# Fitting a nanobody to a Flavobacterium methyltransferase

How does a binder cover a helical surface where greasy side chains sit beside charged ones? Burying hydrocarbon is generally favorable, but a charge that loses its surrounding water needs new polar partners. This site on Methyltransferase type 11 from Flavobacterium poses both problems. All structures here are computer models, and their effects on binding are predicted, not measured.

The target, possibly one domain of the protein: MVFVFKTNIDSVSKVKKVTPKLNRLFPNSKWNFDLEDCDNILRFECKDDIIEKVIFLLKVIGFECEAL

The starting nanobody: QVQLQESGGGLVQAGGSLRLSCTTSGFTSRITIVSWFRQAPGEEREFVGAIHTSLDLTYYADSVKGRFTISRDNAKNTFYLQMNSLKTEDTAVYYCAAPDGYVTRLTRAEKYDYWGQGTQVTVSS

Computed backbone of the complex, before any changes:
């Protein structure tokens, strides 16, 4: 399944801030950021529904996201 | 059936500490968030903080961040709210709550399905 999020993670520095936690908490998911998109898209490929977990994690780190 | 019950409230002087307990039963595997809310007289319920049990992460309202800590003891099916450096503004009835499954707006009280009866915390000057 593919999950797509609009985020406020708008720089490489911010991507680097979240990357260790994304890798630790979602080790079996493939994910990437598209910072060229004006919505700063985060894309997840995962077999499980991870929407609420991603929203919670980003909020804890100090960012926001919205599932599309 | 899902149940939550708070305990540990009481009277404490400003600057003091108090630990609240939230004993739970009947949780399904879909219930992964437990949150604390508080309500002062004549006000709406205010979000205090939440714990995500699958991620083992906590999130706090700005007004309590650094002073309050949420933890749990799985052996006792109990969640704790440790309240330090209490202020008179923290005076309220405190509730623990859980949603029936998926929630994305975790600070919104209307998104929670199961509530305890509340425990009074009074902070005197």
């Amino acid at each position: 399944m593919v999950f797509v999020f609009k985020t406020n993670i708008d720089s490489v520095s911010k991507v680097k801030k979240v990357t260790p936690k994304l890798n630790r908490l979602f080790p079996n998911s493939k994910w990437n950021f598209d910072l060229e998109d004006c919505d700063n898209i985060l894309r997840f490929e995962c077999k499980d529904d991870i929407i609420e977990k991603v929203i919670f994690l980003l909020k804890v780190i100090g960012f926001e996201c919205e599932a599309l | 059936q899902v149940q939550l019950q708070e305990s540990g409230g009481g009277l404490v002087q400003a600057g003091g500490s108090l630990r609240l307990s939230c004993t739970t039963s009947g949780f399904t595997s879909r219930i992964t968030i437990v949150s604390w809310f508080r309500q002062a007289p004549g006000e709406e319920r205010e979000f205090v903080g939440a714990i995500h049990t699958s991620l083992d992460l906590t999130y706090y309202a700005d007004s309590v961040k650094g002073r309050f800590t949420i933890s749990r003891d799985n052996a006792k099916n109990t969640f704790y709210l440790q309240m330090n450096s209490l202020k008179t503004e923290d005076t309220a009835v405190y509730y623990c709550a859980a949603p029936d499954g998926y929630v994305t707006r975790l600070t919104r009280a209307e998104k929670y399905d199961y509530w305890g009866q509340g425990t009074q915390v009074t902070v005197s000057s």

Numbering runs sequentially along each chain, without an antibody scheme. At the start, binder I33 in CDR1, A50, H52, L55 and L57 in CDR2, and L106 in CDR3 surround target F56. Binder Y59, Y102 and T104 touch neighboring helical residues. Each variant is built on and compared with the current lead, initially this starting design.

## H52R and T104L

What happens with arginine at binder position 52 and leucine at 104?

The pair is expected to hurt badly. H52 hydrogen-bonds to target E52 and rests against E52 and F56, while binder T104 touches target I55. The variant has no reliable modelled placement, so its contacts are unknown and neither substitution can be singled out.

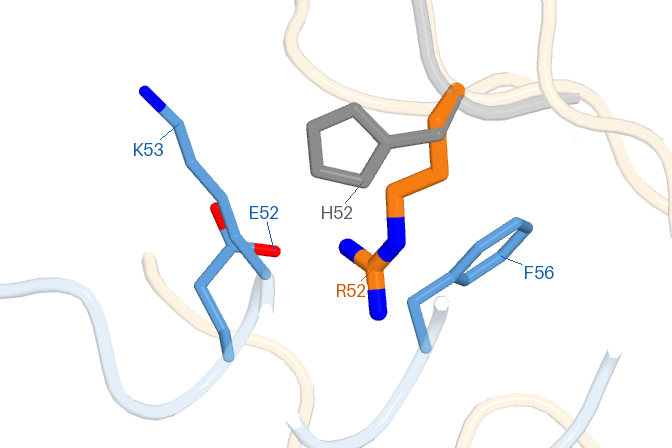
H52R laid onto the earlier design's pose near target E52, K53 and F56, with the old side chain gray, the new one orange and target residues blue. In every panel, a dashed line is a polar contact in that particular model; the text goes by what most predictions agree on, which may be fewer bonds.

## L57A

How does alanine compare with leucine at binder position 57?

This substitution is expected to hurt greatly. The leucine lies against target F56 and the target's own L57, and without it no convincing complex emerges. Alanine's methyl group is probably too short to cover this hydrophobic patch.

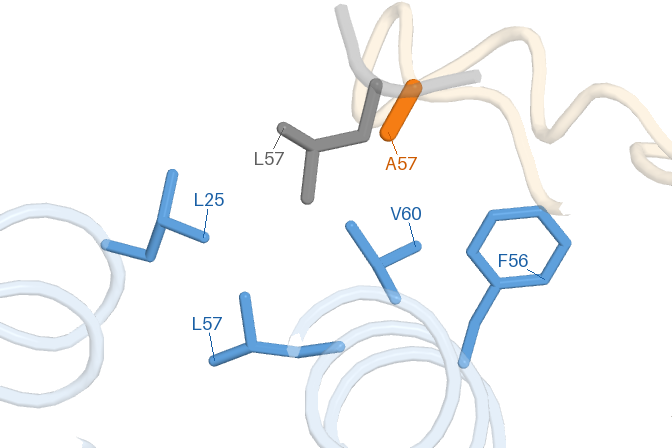
L57A beside target L25, F56, L57 and V60.

## S54E and L55H

What follows when CDR2 takes glutamate at 54 and histidine at 55?

Together they are expected to hurt severely. Binder S54 only grazes target K53, whereas binder L55 nestles against target L25, K53 and F56. The variant cannot be placed reliably. A more polar side chain may suit leucine's largely greasy surroundings poorly, though the glutamate could also contribute.

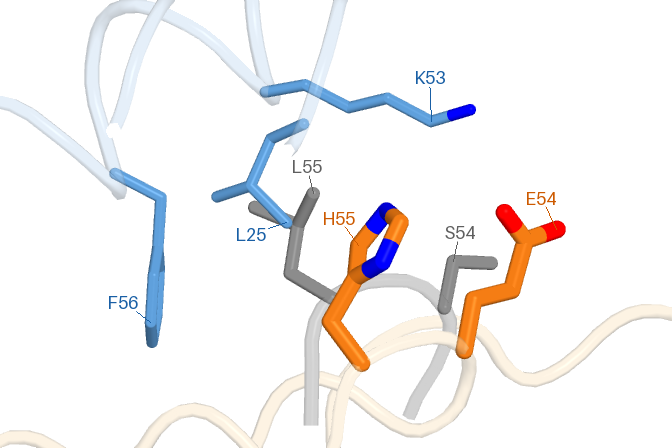
S54E and L55H laid onto the earlier design's pose near target L25, K53 and F56.

## L57Y and Y59R

How does the binder fare with tyrosine at 57 and arginine at 59?

Expect this combination to hurt a great deal. Binder L57 meets target F56 and L57, and binder Y59 lies along target K59 and V60. No trustworthy arrangement shows what replaces these contacts. Crowding at 57 and loss of an aromatic face at 59 are both plausible causes.

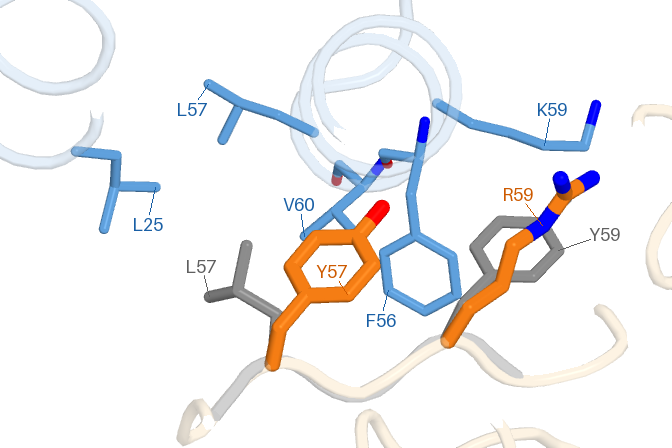
L57Y and Y59R laid onto the earlier design's pose near target F56, L57, K59 and V60.

## Y102P and T104L

What do proline at 102 and leucine at 104 do for CDR3?

They are expected to help, and this variant becomes the current lead. Y102 touches target I51 and E52, while P102 keeps only E52. Binder L104 retains threonine's contact with target I55 and also reaches E52.

Other contacts with that glutamate shift too. Binder T32 and the V103 backbone gain hydrogen bonds to it, and I33 now packs against it while H52 ceases to. Proline may restrain the loop as leucine adds nonpolar surface, but the credit belongs to the pair. T104L is evidently acceptable here, which casts suspicion on H52R in the first variant.

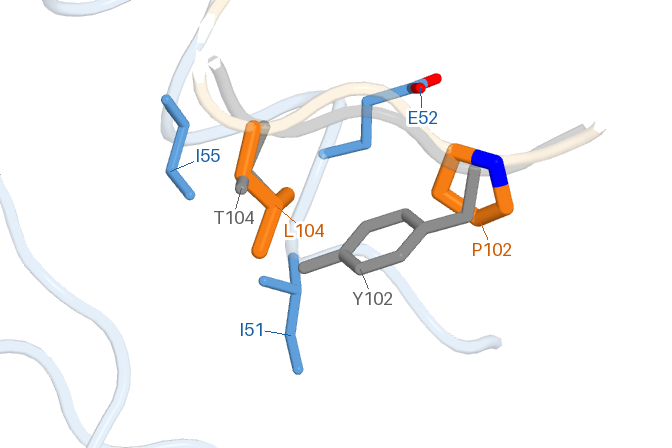
Y102P and T104L beside target I51, E52 and I55.

## L106F

What is the effect of an aromatic ring at binder position 106?

The substitution is expected to help and is carried into the current lead. Leucine at this CDR3 position touches target F56, and phenylalanine keeps that contact while extending to target K59. Its broad ring probably suits both the neighboring aromatic group and the hydrocarbon stem of the lysine.

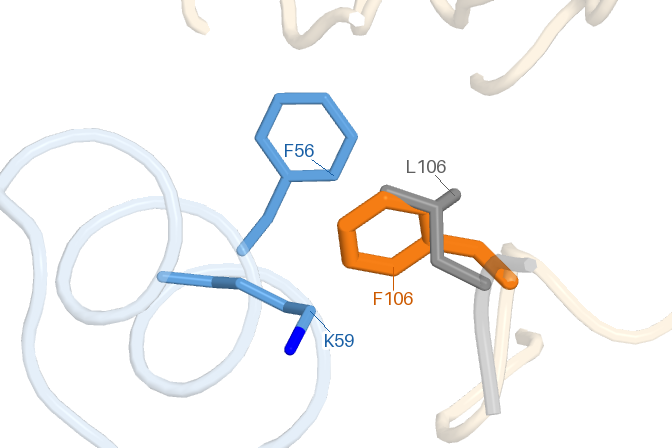
L106F beside target F56 and K59.

## R30S and D100N

What comes of removing charges at binder positions 30 and 100?

Little change is expected, so the current lead stays. Neither the CDR1 residue nor the CDR3 residue touches the target consistently, before or after. Elsewhere, binder T32 and I33 lose their contacts with target E52, binder H52 regains packing there, and binder Y59 loses a contact it has acquired with target F56. These shifts appear to matter little overall.

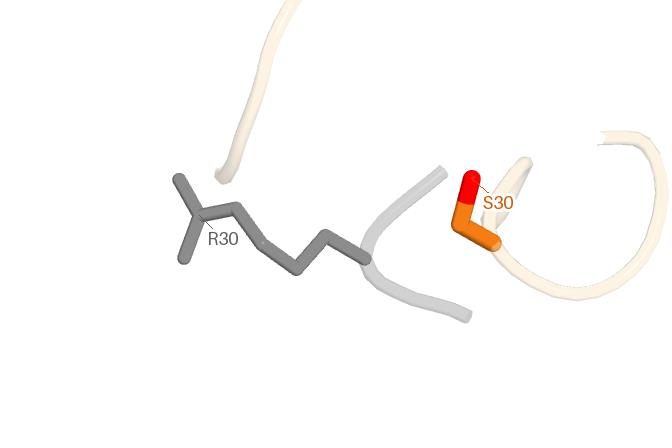
R30S, with no target residue close enough to be drawn.

## I33N

How does a polar amide compare with isoleucine at CDR1 position 33?

It is expected to make little difference and is not kept. I33 touches target E52 and F56, but N33 has no lasting contact. Hydrogen bonds from binder T32 and V103 to target E52 also disappear, while binder H52 resumes packing against it. Isoleucine's contacts seem dispensable, or their loss is offset.

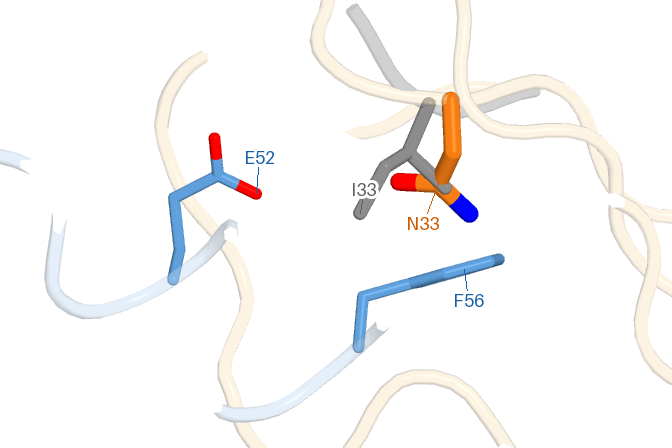
I33N beside target E52 and F56.

## L55V

What happens when binder L55 is shortened to valine?

The shorter side chain is expected to hurt. Valine still meets target L25 and K53 but no longer reaches F56, and binder P102 loses its contact with target E52. Leucine's extra carbon probably lets CDR2 span the patch from target L25 to F56.

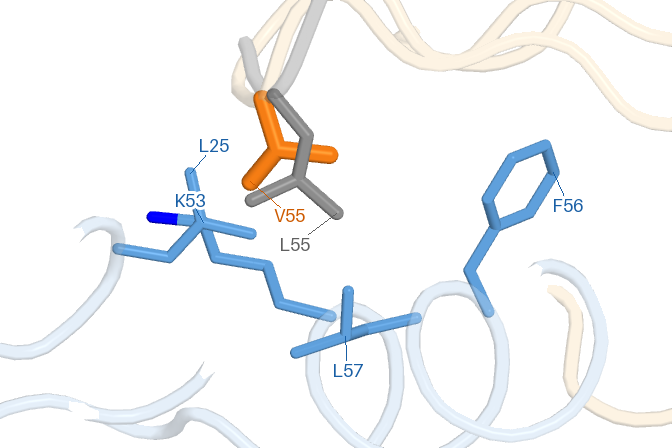
L55V beside target L25, K53, F56 and L57.

## I33D and V103R

How does the binder respond to aspartate at 33 and arginine at 103?

These substitutions are expected to hurt severely. In the current lead, I33 touches target E52 and F56, and the V103 backbone hydrogen-bonds to E52. The variant yields no dependable bound model. Aspartate might repel the target glutamate in a way that neutral asparagine does not, but the bulky arginine could equally be responsible.

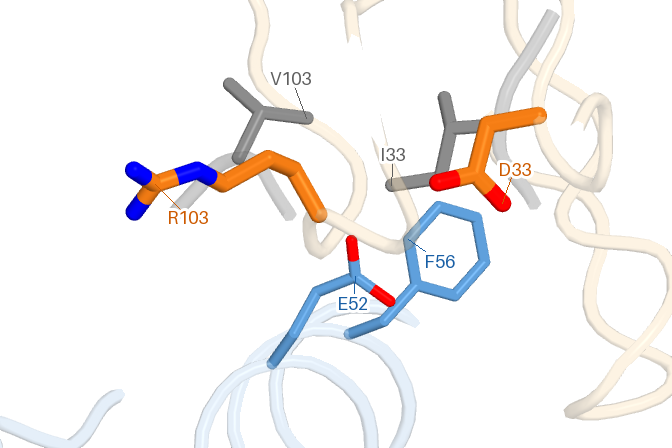
I33D and V103R laid onto the earlier design's pose near target E52 and F56.

## I33L

Does it matter if binder I33 becomes its isomer, leucine?

The swap is expected neither to help nor to hurt, and isoleucine stays. Leucine keeps the contact with target F56 but loses E52. As with asparagine, the hydrogen bonds from binder T32 and V103 drop away and H52 packs against target E52 again. Position 33 appears to tolerate quite different neutral side chains.

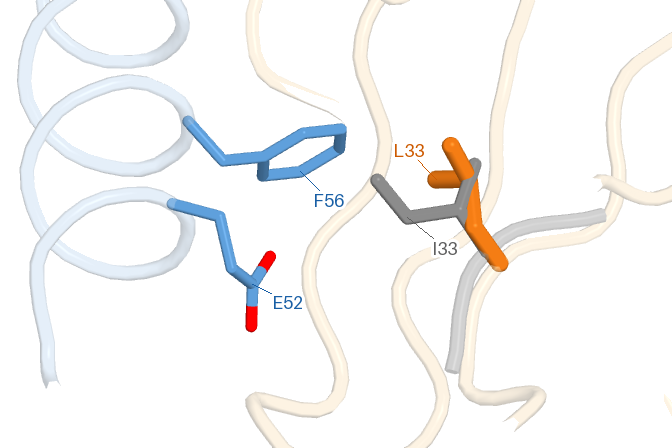
I33L beside target E52 and F56.

## L57V

What does valine do in place of binder L57?

It is expected to hurt. Valine touches target F56 but misses target L57. Binder L55 also loses target F56, and binder L104 loses target I51, which it reaches in the current lead. Taken with the alanine variant, this suggests that position 57 needs reach as well as hydrophobicity.

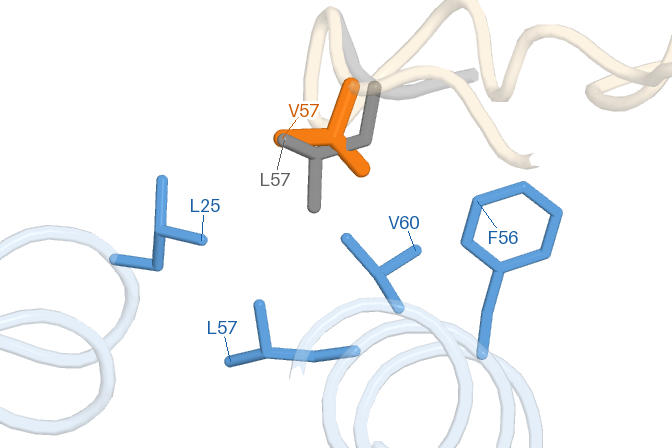
L57V beside target L25, F56, L57 and V60.

## V103N

How does asparagine fare in place of valine at CDR3 position 103?

Asparagine is expected to help, and it joins the current lead. Both residues hydrogen-bond to target E52 through the backbone, so the contacts do not explain the gain. One possibility is that asparagine, which lacks valine's branch at the beta carbon, adopts the loop's shape more easily.

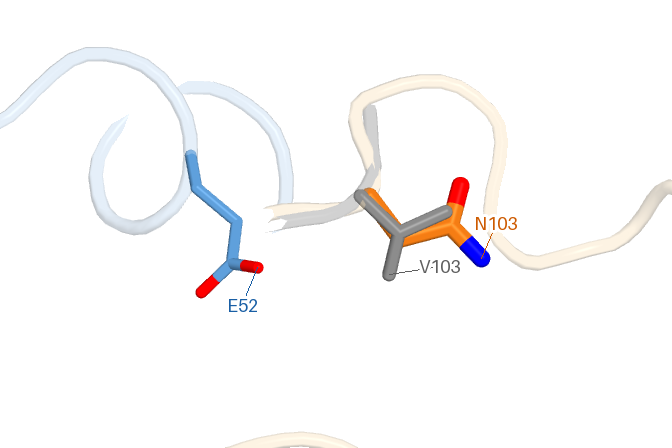
V103N beside target E52.

## N103T

What if that binder position carries threonine, another polar residue?

This substitution is expected to hurt, so asparagine remains. The backbone hydrogen bond to target E52 gives way to a glancing contact. Binder T32 and I33 also let go of E52, while H52 regains packing there. Similar shifts are harmless in the neutral position 33 variants, so they are an incomplete explanation. Threonine is beta-branched like valine, which fits the idea that loop shape matters.

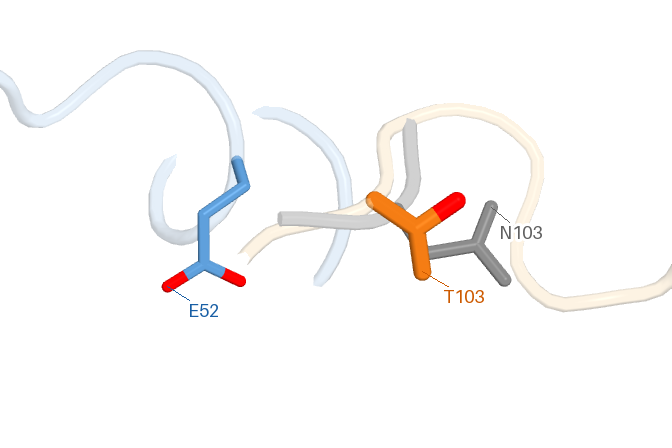
N103T beside target E52.

## L57K and F106L

What results from lysine at binder position 57 and a return to leucine at 106?

The combination is expected to hurt greatly. Binder L57 covers target F56 and L57, and binder F106 covers target F56 and K59, but the variant's placement is too uncertain to compare. F106L undoes an earlier predicted gain, and lysine probably adds a penalty by bringing charge to a greasy patch.

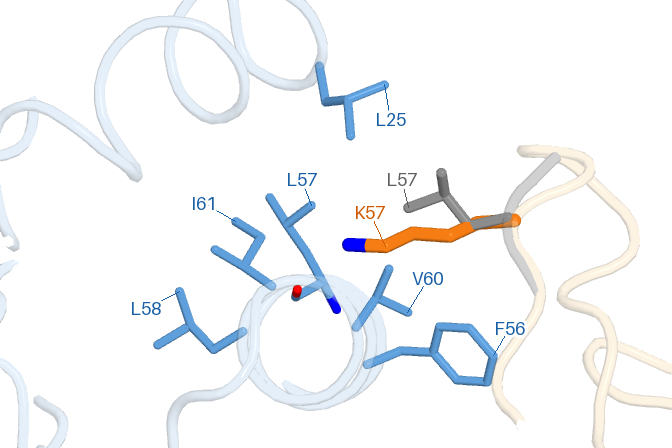
L57K laid onto the earlier design's pose near target L25, F56, L57 and V60.

## H52L

How does leucine compare with histidine at CDR2 position 52?

Leucine is expected to hurt here. Histidine hydrogen-bonds to target E52 while leaning on F56. Leucine touches target E52, K53 and F56, but its side chain cannot form that bond, and binder L55 loses contact with F56. The added packing apparently does not repay leaving the carboxylate without this polar partner.

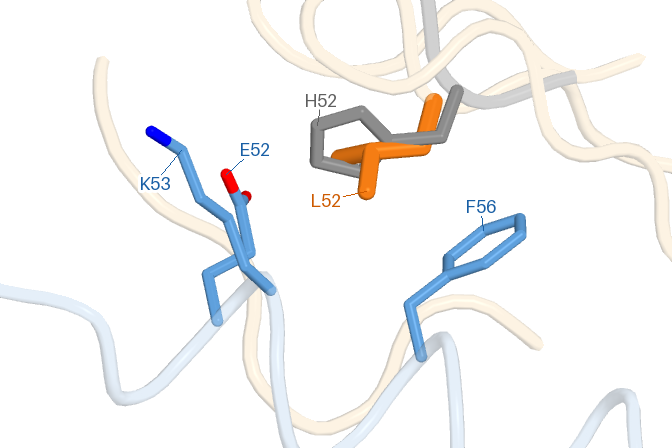
H52L beside target E52, K53 and F56.

## L57M and N103V

What happens with methionine at binder position 57 and valine restored at 103?

Together they are expected to hurt, and the current lead stands. Methionine keeps leucine's contacts with target F56 and L57 and adds V60, while valine preserves the backbone hydrogen bond to target E52. These contacts do not explain the decline. Reversing V103N may be enough to cause it, leaving methionine's own effect unresolved.

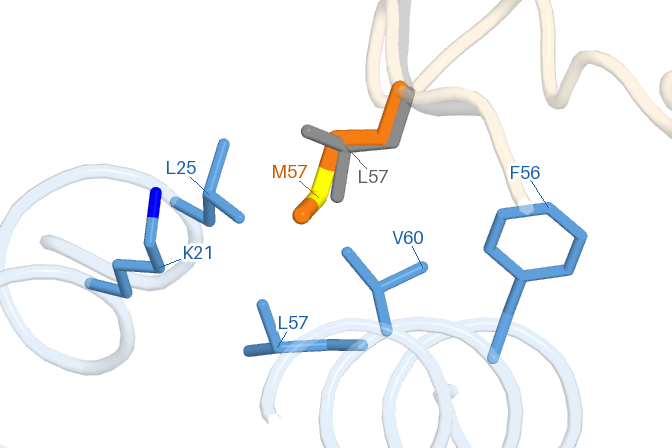
L57M beside target K21, L25, F56, L57 and V60.

## What this target wants from a binder

The best design overall carries Y102P, V103N, T104L and L106F. It is predicted to bind far better than the start, with a confidently modelled interface.

Its sequence: QVQLQESGGGLVQAGGSLRLSCTTSGFTSRITIVSWFRQAPGEEREFVGAIHTSLDLTYYADSVKGRFTISRDNAKNTFYLQMNSLKTEDTAVYYCAAPDGPNLRFTRAEKYDYWGQGTQVTVSS

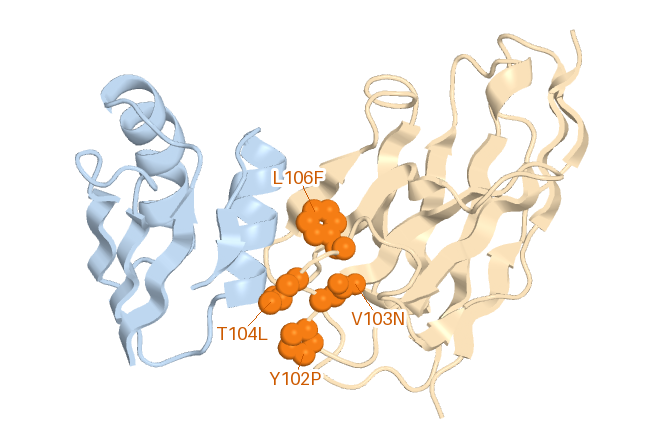
The whole final complex, with the target pale blue, the binder pale orange and side chains that differ from the start as orange spheres.

The predictions favor a close hydrophobic cover around target F56. In the binder, that means leucines at 55 and 57, long enough to reach target L25 and L57 respectively, and phenylalanine at 106, which extends to target K59. Binder A50 and Y59 add to this cover, though neither is tested alone.

At target E52, the predictions favor polar partners, especially a histidine at binder position 52 that can both hydrogen-bond and pack. In CDR3 they favor P102 and L104 as a pair, with the leucine against target I51, E52 and I55, and asparagine between them. Binder position 33 accepts isoleucine, leucine or asparagine, and removing the charges at 30 and 100 together changes little.

The models argue against shorter side chains at binder positions 55 and 57, leucine at 52, and beta-branched residues at 103. Every variant that introduces a charged residue at the interface also fares far worse. Each of those carries a second substitution, so added charge is a reason for caution, but is not established as the cause.